Side-chain replacements in a nanobody against a Salinarimonas helix-turn-helix protein

The target, an HTH cro/C1-type domain-containing protein from Salinarimonas, poses a problem of mixed chemistry. Its site combines alanines, which offer little to grip, with larger hydrophobic side chains, polar groups and glutamates. A binder must cover the nonpolar surface without burying polar groups unpartnered. Every structure and binding outcome here comes from computation rather than measurement.

Target sequence: MTLKELLGSNVRAARNARGWSQALLAEKAGMAVNSVGRMERGEMGLSFKRIDAVANALDVEPAALFAVEPPVTPTPEKARLLHRIQVLLHRMSEEELLRLMRVVKAVET

Starting nanobody: QVQLQESGGGLVQPGGSLRLSCAASGRISSNAAASWFRQAPGKEREFVAVAIGKDGRTFYADSVQGRFTVSRDDAKNTVYLQMNSLKPEDTAVYYCAIARRSVIGLLSSYWGQGTQVTVSS

A model of the two together, with the target as the first chain:
């Protein structure tokens, strides 16, 4: 995995967390749609101007785009907790889920 | 709230070495990325290096590859940047940052205040 691929993965994850299409992120970042796609696939050079524009669009600090993906395989205990949380989430409205997202972000910071 | 403090900067001659330290006020998560950025006067901030948590992966900007080494000591909550073969172009304020991604894709980061590195004859 290259640095470009790491950054691209984080951009895609943050975009998906907002429910945005690549076109919407491109509009907000002042980039062409194909440029967002190439960035997410790790096929674009790392200009800090471009990184800063994407971070601003996603409302994160540029350093956040170099974060790491959490472990893929959870422990049995974590997997059980995630399953129970999923059951609870299925009962929630979209508005409740949006509110929950703010709480989850606060716990992680 | 985690706070970061950089140290180890200073004045060094070209070809010299410095080791920067970044002390965190709390535990650095094993799934967090520890990174270094730098900003020279009148220039944009740029990426320098990143150390990924427990799997030991590191990545470097092309301009420092082979000269700089990033490492972390999670027991001491400290991140290091070993800078060798320094050039005048490396003159900048160096910033430490810690970043994570949650399982649902939320990104977060923290920044230090910076430490000055000056490479001059």
């Amino acid at each position: 995995m290259t640095l470009k691929e790491l950054l691209g993965s984080n951009v895609r994850a943050a975009r998906n967390a907002r429910g945005w299409s690549q076109a919407l992120l491109a509009e907000k970042a002042g980039m062409a749609v194909n440029s967002v796609g190439r960035m997410e696939r790790g096929e674009m050079g790392l200009s800090f101007k471009r990184i800063d524009a994407v971070a601003n669009a996603l409302d994160v600090e540029p350093a956040a785009l170099f974060a790491v993906e959490p472990p893929v395989t959870p422990t049995p205990e974590k997997a059980r907790l995630l399953h129970r949380i999923q059951v609870l989430l299925h009962r929630m409205s979209e508005e409740e889920l949006l509110r929950l997202m703010r709480v989850v972000k606060a716990v992680e910071t | 709230q985690v706070q970061l403090q950089e140290s180890g900067g200073g004045l060094v001659q070209p070809g010299g070495s410095l080791r920067l330290s970044c002390a965190a006020s709390g535990r650095i998560s094993s799934n967090a990325a520890a990174s270094w950025f730098r900003q020279a006067p009148g220039k944009e901030r740029e990426f320098v290096a990143v150390a990924i948590g427990k799997d030991g992966r590191t990545f470097y900007a092309d301009s420092v590859q082979g000269r700089f080494t990033v490492s972390r000591d999670d027991a001491k909550n400290t991140v290091y940047l070993q800078m060798n073969s320094l050039k005048p172009e490396d003159t900048a304020v160096y910033y430490c940052a810690i970043a994570r991604r949650s399982v649902i894709g939320l990104l977060s980061s923290y920044w230090g205040q910076g430490t000055q590195v000056t490479v001059s004859s």

Numbering is sequential along each chain and follows no antibody scheme. Replaced residues always belong to the binder, and the residues they touch belong to the target. The starting nanobody is the first running best.

Trial 1. The replacements are Arg57→Asn in CDR2, and Ala99→Phe and Leu107→Tyr in CDR3. Arg57 grazes target Met1, Ala99 rests on Ala67, and Leu107 lies against Asn10, Ala14, Ala64 and Leu65. I'd call this set a predicted winner for binding, and it becomes the running best. Phe99 covers Glu61, Ala63 and Ala64, Tyr107 hydrogen-bonds to Asn10 while keeping Ala64, and Asn57 brushes Leu3. Binder Asn31 gains a backbone hydrogen bond with target Val68, although binder Phe37 and Phe47 leave target Phe66. Aromatic rings plausibly suit the alanine surface, but no replacement can be credited alone.

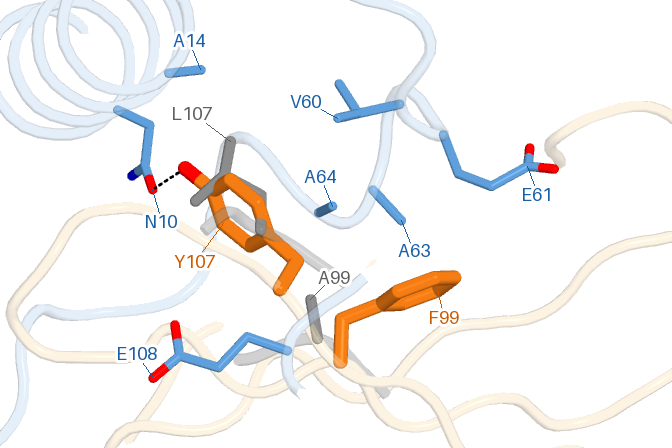
Leu107→Tyr and Ala99→Phe near target Asn10, Glu61, Ala63 and Ala64, with old side chains gray, new ones orange and target residues blue. Here and below, any dashes link polar atoms that lie close in one sampled model; only those that persist from model to model count as bonds in the text.

Trial 2. Ser30→Ala and Ala33→Asn in CDR1 accompany Phe99→Val. Ser30 has no lasting contact, Ala33 sits against Phe66 and Ala67, and Phe99 covers Glu61, Ala63 and Ala64. Edited this way, the nanobody is predicted to bind far less strongly, and the running best stands. No reliable pose emerges. Asparagine may be too polar or large for Ala33's niche, and valine cannot match the ring's reach.

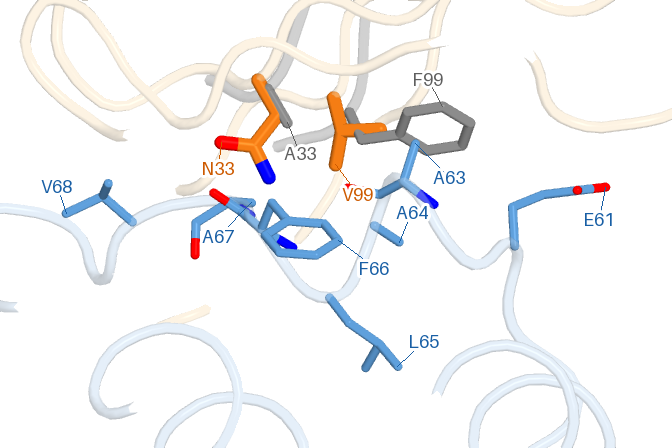
Phe99→Val and Ala33→Asn on the earlier design's pose, near target Ala63, Ala64, Phe66 and Ala67.

Trial 3. Val50→Tyr and Thr58→Leu both fall in CDR2, where Val50 meets Ala63 and Phe66, and Thr58 just reaches Leu3. Under this pair, predicted affinity goes down sharply, so neither is kept. The complex has no well-defined arrangement. Crowding by tyrosine where a compact valine fits is the likelier cause, since position 58 is peripheral.

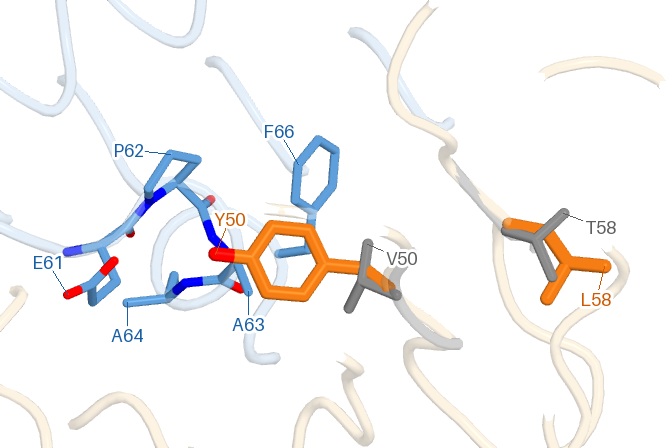
Val50→Tyr and Thr58→Leu on the earlier design's pose, near target Ala63 and Phe66.

Trial 4. The replacements are Asn31→Phe, Ile52→Asp and Ser108→Arg. Asn31 lies against Val68 and pairs with its backbone, Ile52 touches Leu6 and Phe66, and Ser108 skims Glu108. The interface afterward is modelled as much less stable, and the set is dropped. Its geometry is uncertain. Aspartate would bring a charge against hydrophobic side chains, a costly burial that may contribute.

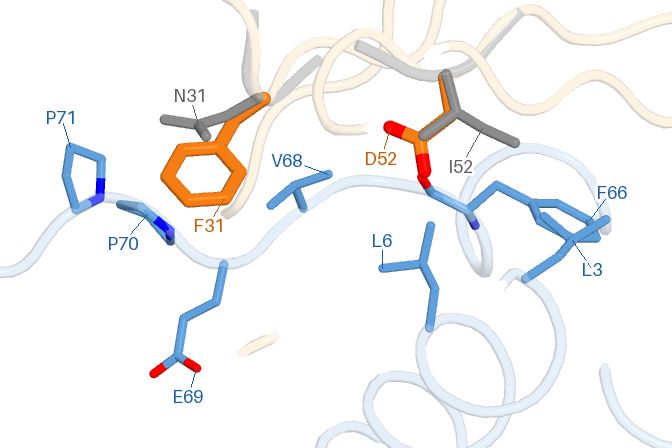
Asn31→Phe and Ile52→Asp on the earlier design's pose, near target Leu6, Phe66 and Val68.

Trial 5. Ile52→Arg and Phe99→Ile alter the contacts with Leu6 and Phe66 and with Glu61, Ala63 and Ala64, respectively. Note on this pair: predicted binding falls steeply, and the running best is unchanged. No dependable pose is found. Position 52 may dislike charge of either sign, or branched isoleucine may substitute poorly for a flat ring.

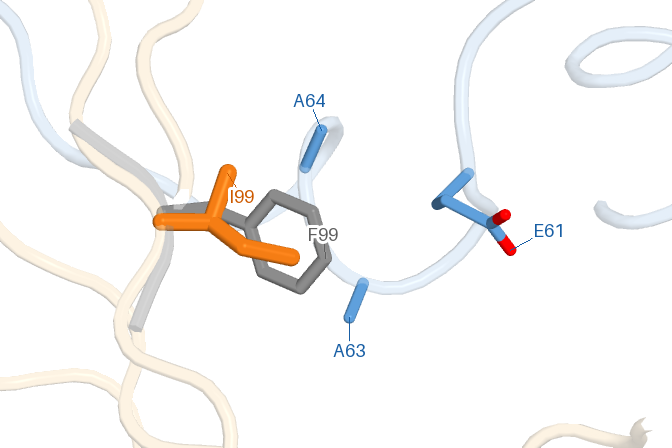
Phe99→Ile on the earlier design's pose, near target Glu61, Ala63 and Ala64.

Trial 6. Under evaluation are Asn31→Ser at the Val68 contact, Asn57→Arg at the fringe near Leu3, and Phe99→Gly over Glu61, Ala63 and Ala64. The result is a looser predicted binder than the running best and is set aside. The pose shifts. Ser31 keeps the backbone hydrogen bond but loses its packing on Val68, which Arg57 now grazes. Gly99 hardly reaches the alanines, and binder Arg45 loses its salt bridge to target Glu61. Removing the ring plausibly loosens this whole edge.

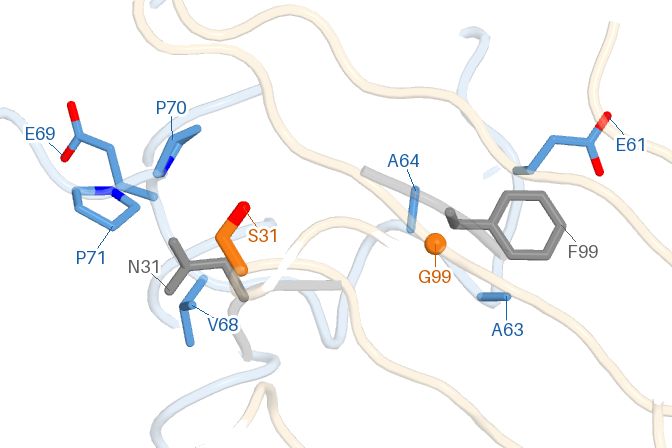
Asn31→Ser and Phe99→Gly near target Glu61, Ala63, Ala64 and Val68.

Trial 7. Ile52→Pro, Thr58→Lys and Ile104→Gly replace residues that touch Leu6 and Phe66, graze Leu3, and rest on Glu108, respectively. I'd call the combination a winner for predicted binding, and it is carried forward. Pro52 lies against Leu3 and Phe66, Lys58 stays marginal, and the Gly104 backbone hydrogen-bonds to Gln86. Binder Gly53 gains a backbone hydrogen bond with target Phe66, and binder Lys54 and Arg101 settle on target Val68, while binder Val103 loses its packing on target Pro70. Proline keeps position 52 nonpolar and may set up the neighboring backbone for pairing, though its share is not isolated.

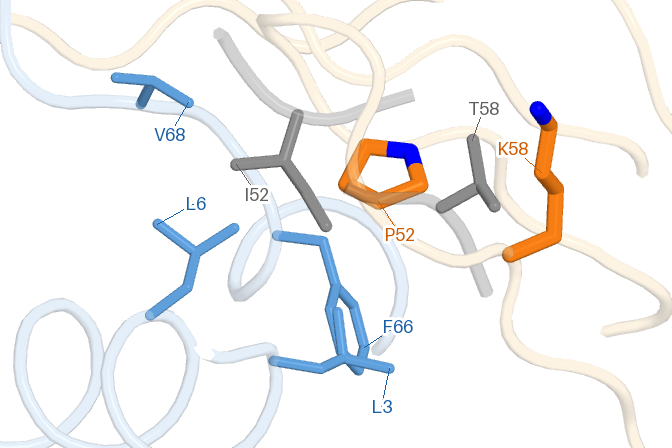
Ile52→Pro and Thr58→Lys near target Leu3, Leu6, Phe66 and Val68.

Trial 8. The replacements are Val50→Pro, Phe59→Met and Gly105→Ser. Val50 meets Ala63 and Phe66, Phe59 nestles among Leu46, Phe48, Ile51 and Phe66, and Gly105 lightly touches Ala13, Ala14, Ala17 and Gln86. With these changes the nanobody is expected to bind much less strongly, and they are discarded. It docks differently: Pro50 touches Glu77, Ser105 hydrogen-bonds to Glu69, and Met59 has no stable partner. The earlier pose plausibly depends on Val50 and Phe59 filling the hydrophobic patch.

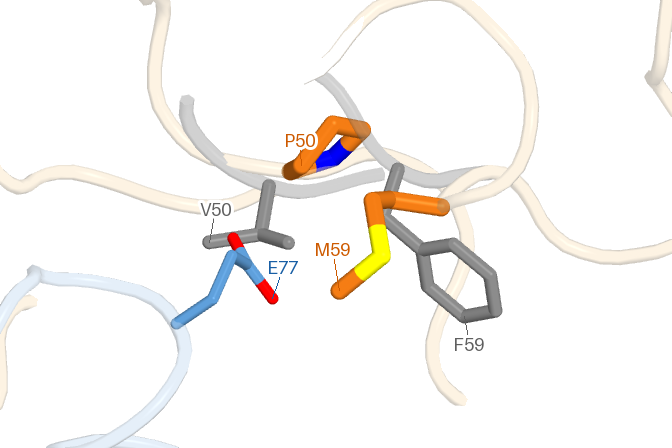
Phe59→Met and Val50→Pro near target Glu77, with the old binder laid onto the new pose.

Trial 9. Phe99→Val, Ser102→Leu and Tyr107→Leu all lie in CDR3. Phe99 covers Glu61, Ala63 and Ala64, Ser102 has no regular partner, and Tyr107 touches Ala64 and hydrogen-bonds to Asn10. Under this set, computed affinity drops heavily, leaving the running best in place. The pose is unresolved. Both rings over Ala64 are gone, along with the hydroxyl for Asn10, which could explain the loss.

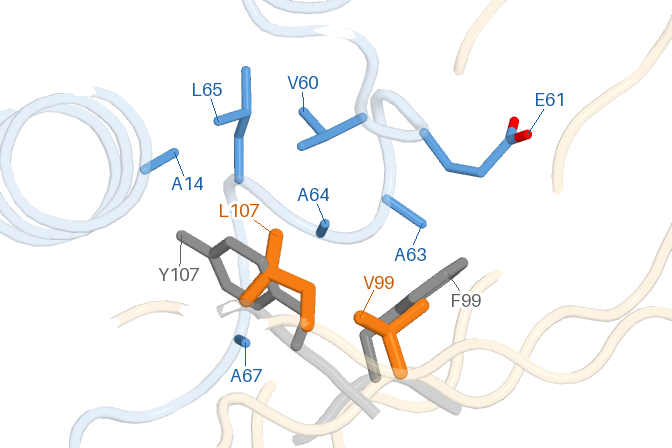
Phe99→Val and Tyr107→Leu near target Val60, Glu61, Ala63 and Ala64.

Trial 10. Asn57→Arg and Leu106→Tyr change a faint contact with Leu3 and a packing contact with Gln86. The interface is predicted to be about as stable as before, and the running best is retained. Arg57 still only skims Leu3, while Tyr106 lies on Ala17 and hydrogen-bonds to its backbone. The new contacts may simply offset the lost one.

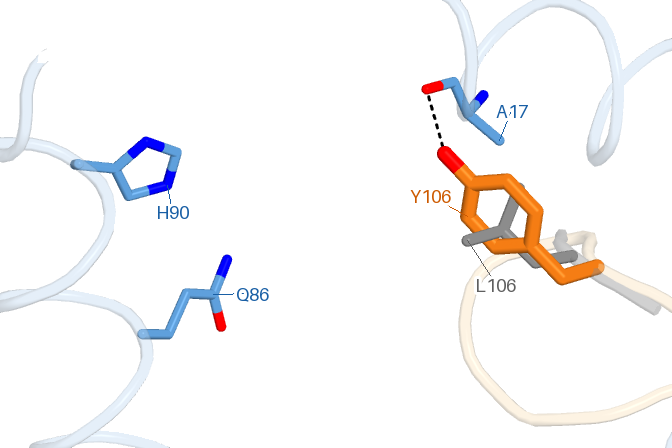
Leu106→Tyr near target Ala17, Gln86 and His90.

Trial 11. Val50→Tyr is combined with Arg101→Tyr and Ser102→Gln. Val50 touches Ala63 and Phe66, Arg101 hydrogen-bonds to Ser9 and lies along Asn10, Val68 and Glu69, and Ser102 is free. Note on these replacements: modelled binding goes far down, and none is adopted. No trustworthy pose results. Tyr50 also appears in trial 3, so crowding there could suffice, though losing arginine's hydrogen-bond donors may add to it.

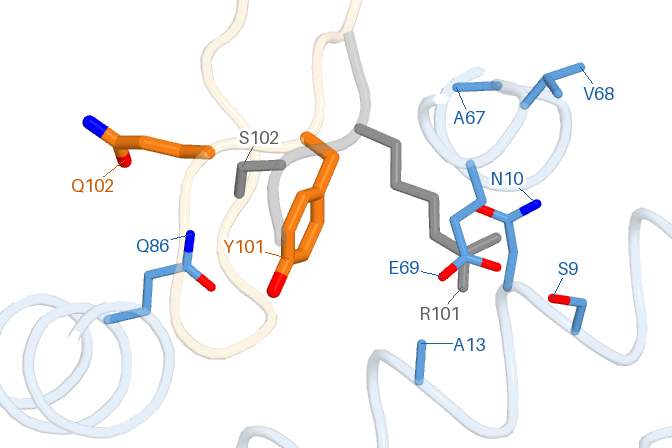
Arg101→Tyr and Ser102→Gln on the earlier design's pose, near target Ser9, Asn10, Val68 and Glu69.

Trial 12. The pair being evaluated is Lys54→Arg and Asp55→Gly in CDR2. Lys54 rests on Val68, and Asp55 makes no persistent contact. The result is a tighter predicted binder than the running best and takes its place. Arg54 keeps Val68, Gly55 remains free, and binder Pro52 loses target Phe66. These contacts do not explain the gain. Glycine may ease the loop's turn, or removing a negative charge may suit a site bearing glutamates.

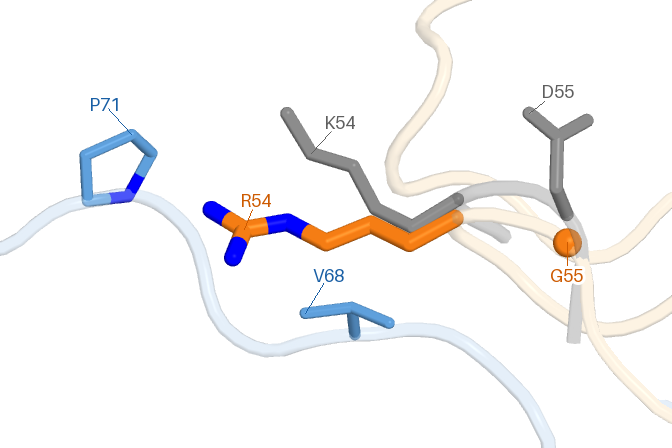
Lys54→Arg and Asp55→Gly near target Val68 and Pro71.

Trial 13. Phe99→Trp enlarges the ring over Glu61, Ala63 and Ala64, and Tyr110→Phe trims a residue with no sustained contact. I'd call this pair a heavy loser for predicted binding, and it is not kept. The binder's placement is uncertain. Tryptophan may exceed the available space, although the Tyr110 hydroxyl could matter within the nanobody.

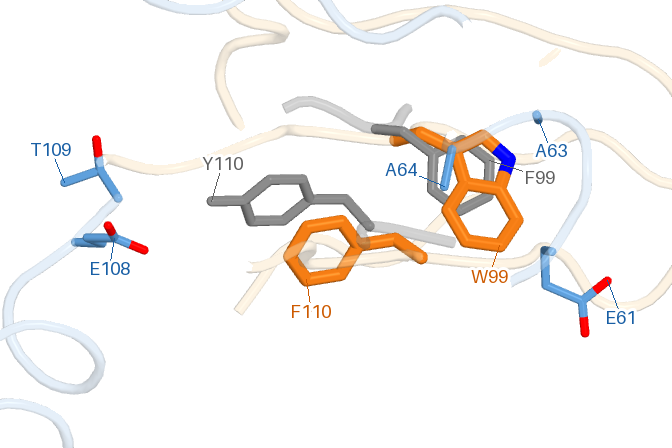
Phe99→Trp and Tyr110→Phe near target Glu61, Ala63, Ala64 and Glu108.

Trial 14. The replacements are Arg101→Tyr, Val103→Ile and Tyr107→Val. Arg101 now hydrogen-bonds to Ser9 and Asn10 and forms a salt bridge with Glu69. Val103 brushes Pro70, and Tyr107 bonds to Asn10 while covering Val60 and Ala64. So edited, the nanobody is predicted to bind far more weakly, and the running best holds. No convincing pose forms, plausibly because both partners of Asn10 and the charge facing Glu69 go together.

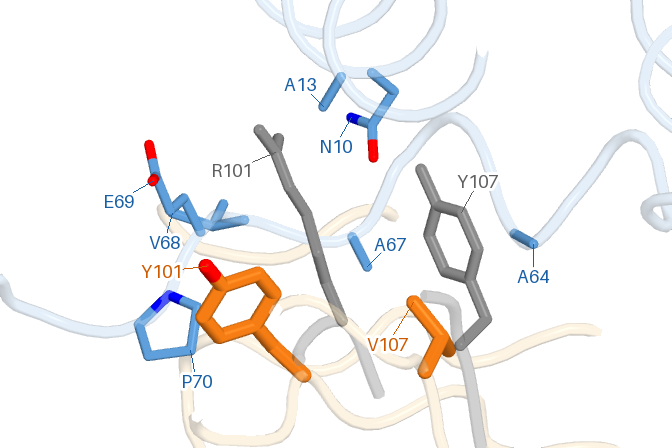
Arg101→Tyr and Tyr107→Val on the earlier design's pose, near target Asn10, Ala64 and Glu69.

Trial 15. Arg101→Ser comes with Ser108→Pro and Tyr110→Leu. Only Arg101 has steady contacts, with Ser9, Asn10, Val68 and Glu69. Under these replacements, expected affinity goes down greatly, and they are left behind. The pose is ill-defined. Serine lacks arginine's reach and charge, but the other changes could also distort CDR3.

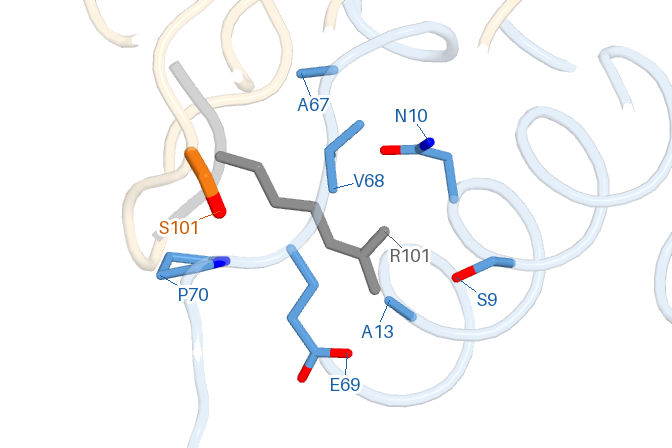
Arg101→Ser on the earlier design's pose, near target Ser9, Asn10 and Glu69.

Trial 16. Asn31→Arg, Ala33→Leu and Phe99→Glu alter the residues facing Val68, the Phe66–Ala67 stretch, and the Glu61, Ala63 and Ala64 patch, respectively. The resulting interface is computed to be far less stable, so the running best remains. No pose can be assigned with confidence. Glu99 would put a negative charge beside target Glu61, and Leu33 may overfill an alanine-sized space.

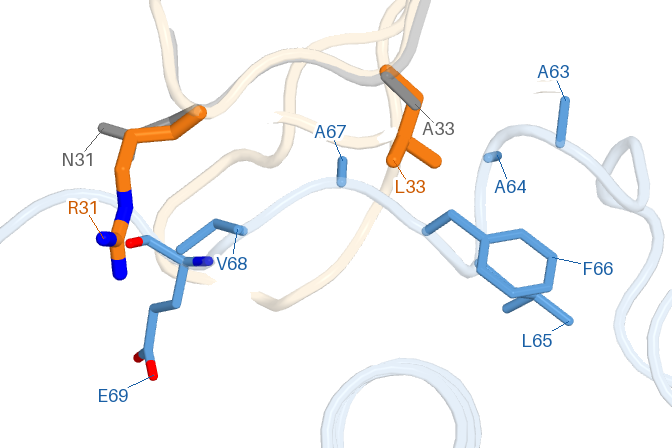
Asn31→Arg and Ala33→Leu on the earlier design's pose, near target Phe66, Ala67 and Val68.

The overall best is the trial 12 design, which carries the replacements from trials 1, 7 and 12. It has a confidently modelled interface and is predicted to bind far better than the start.

Final nanobody: QVQLQESGGGLVQPGGSLRLSCAASGRISSNAAASWFRQAPGKEREFVAVAPGRGGNKFYADSVQGRFTVSRDDAKNTVYLQMNSLKPEDTAVYYCAIFRRSVGGLYSSYWGQGTQVTVSS

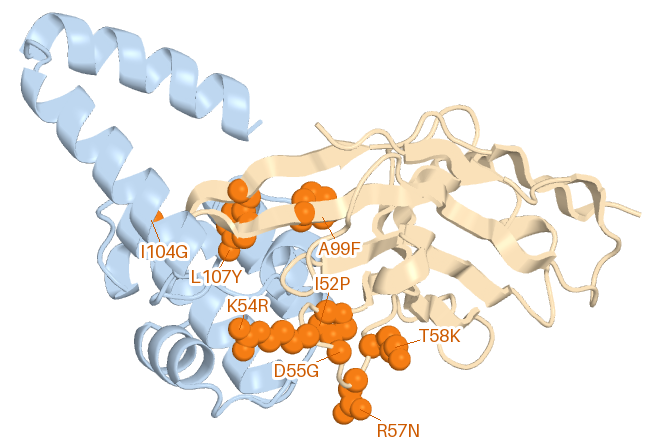
The whole final complex, with the target pale blue, the binder pale orange and side chains that differ from the start as orange spheres.

The predictions favor a binder that covers the target's nonpolar surface with closely fitted side chains, though grouped replacements leave each position's role an inference. Phe99 suits target Glu61, Ala63 and Ala64, supported by framework Phe37, Phe47 and Trp111. Phe59 fills the patch of target Leu46, Phe48, Ile51 and Phe66. Compact nonpolar residues fit at binder positions 33, 50 and 52, and the backbones of binder Asn31 and Gly53 pair with target Val68 and Phe66.

At the polar rim, the predictions favor long, positive Arg101 facing target Ser9, Asn10 and Glu69, the Tyr107 hydroxyl on target Asn10, and Arg45 opposite target Glu61. Binder positions 57 and 106 appear more tolerant. They disfavor designs with charge at 52, added bulk at 31, 33 or 50, a smaller, larger or acidic substitute for Phe99, or the loss of Phe59, Arg101 or Tyr107.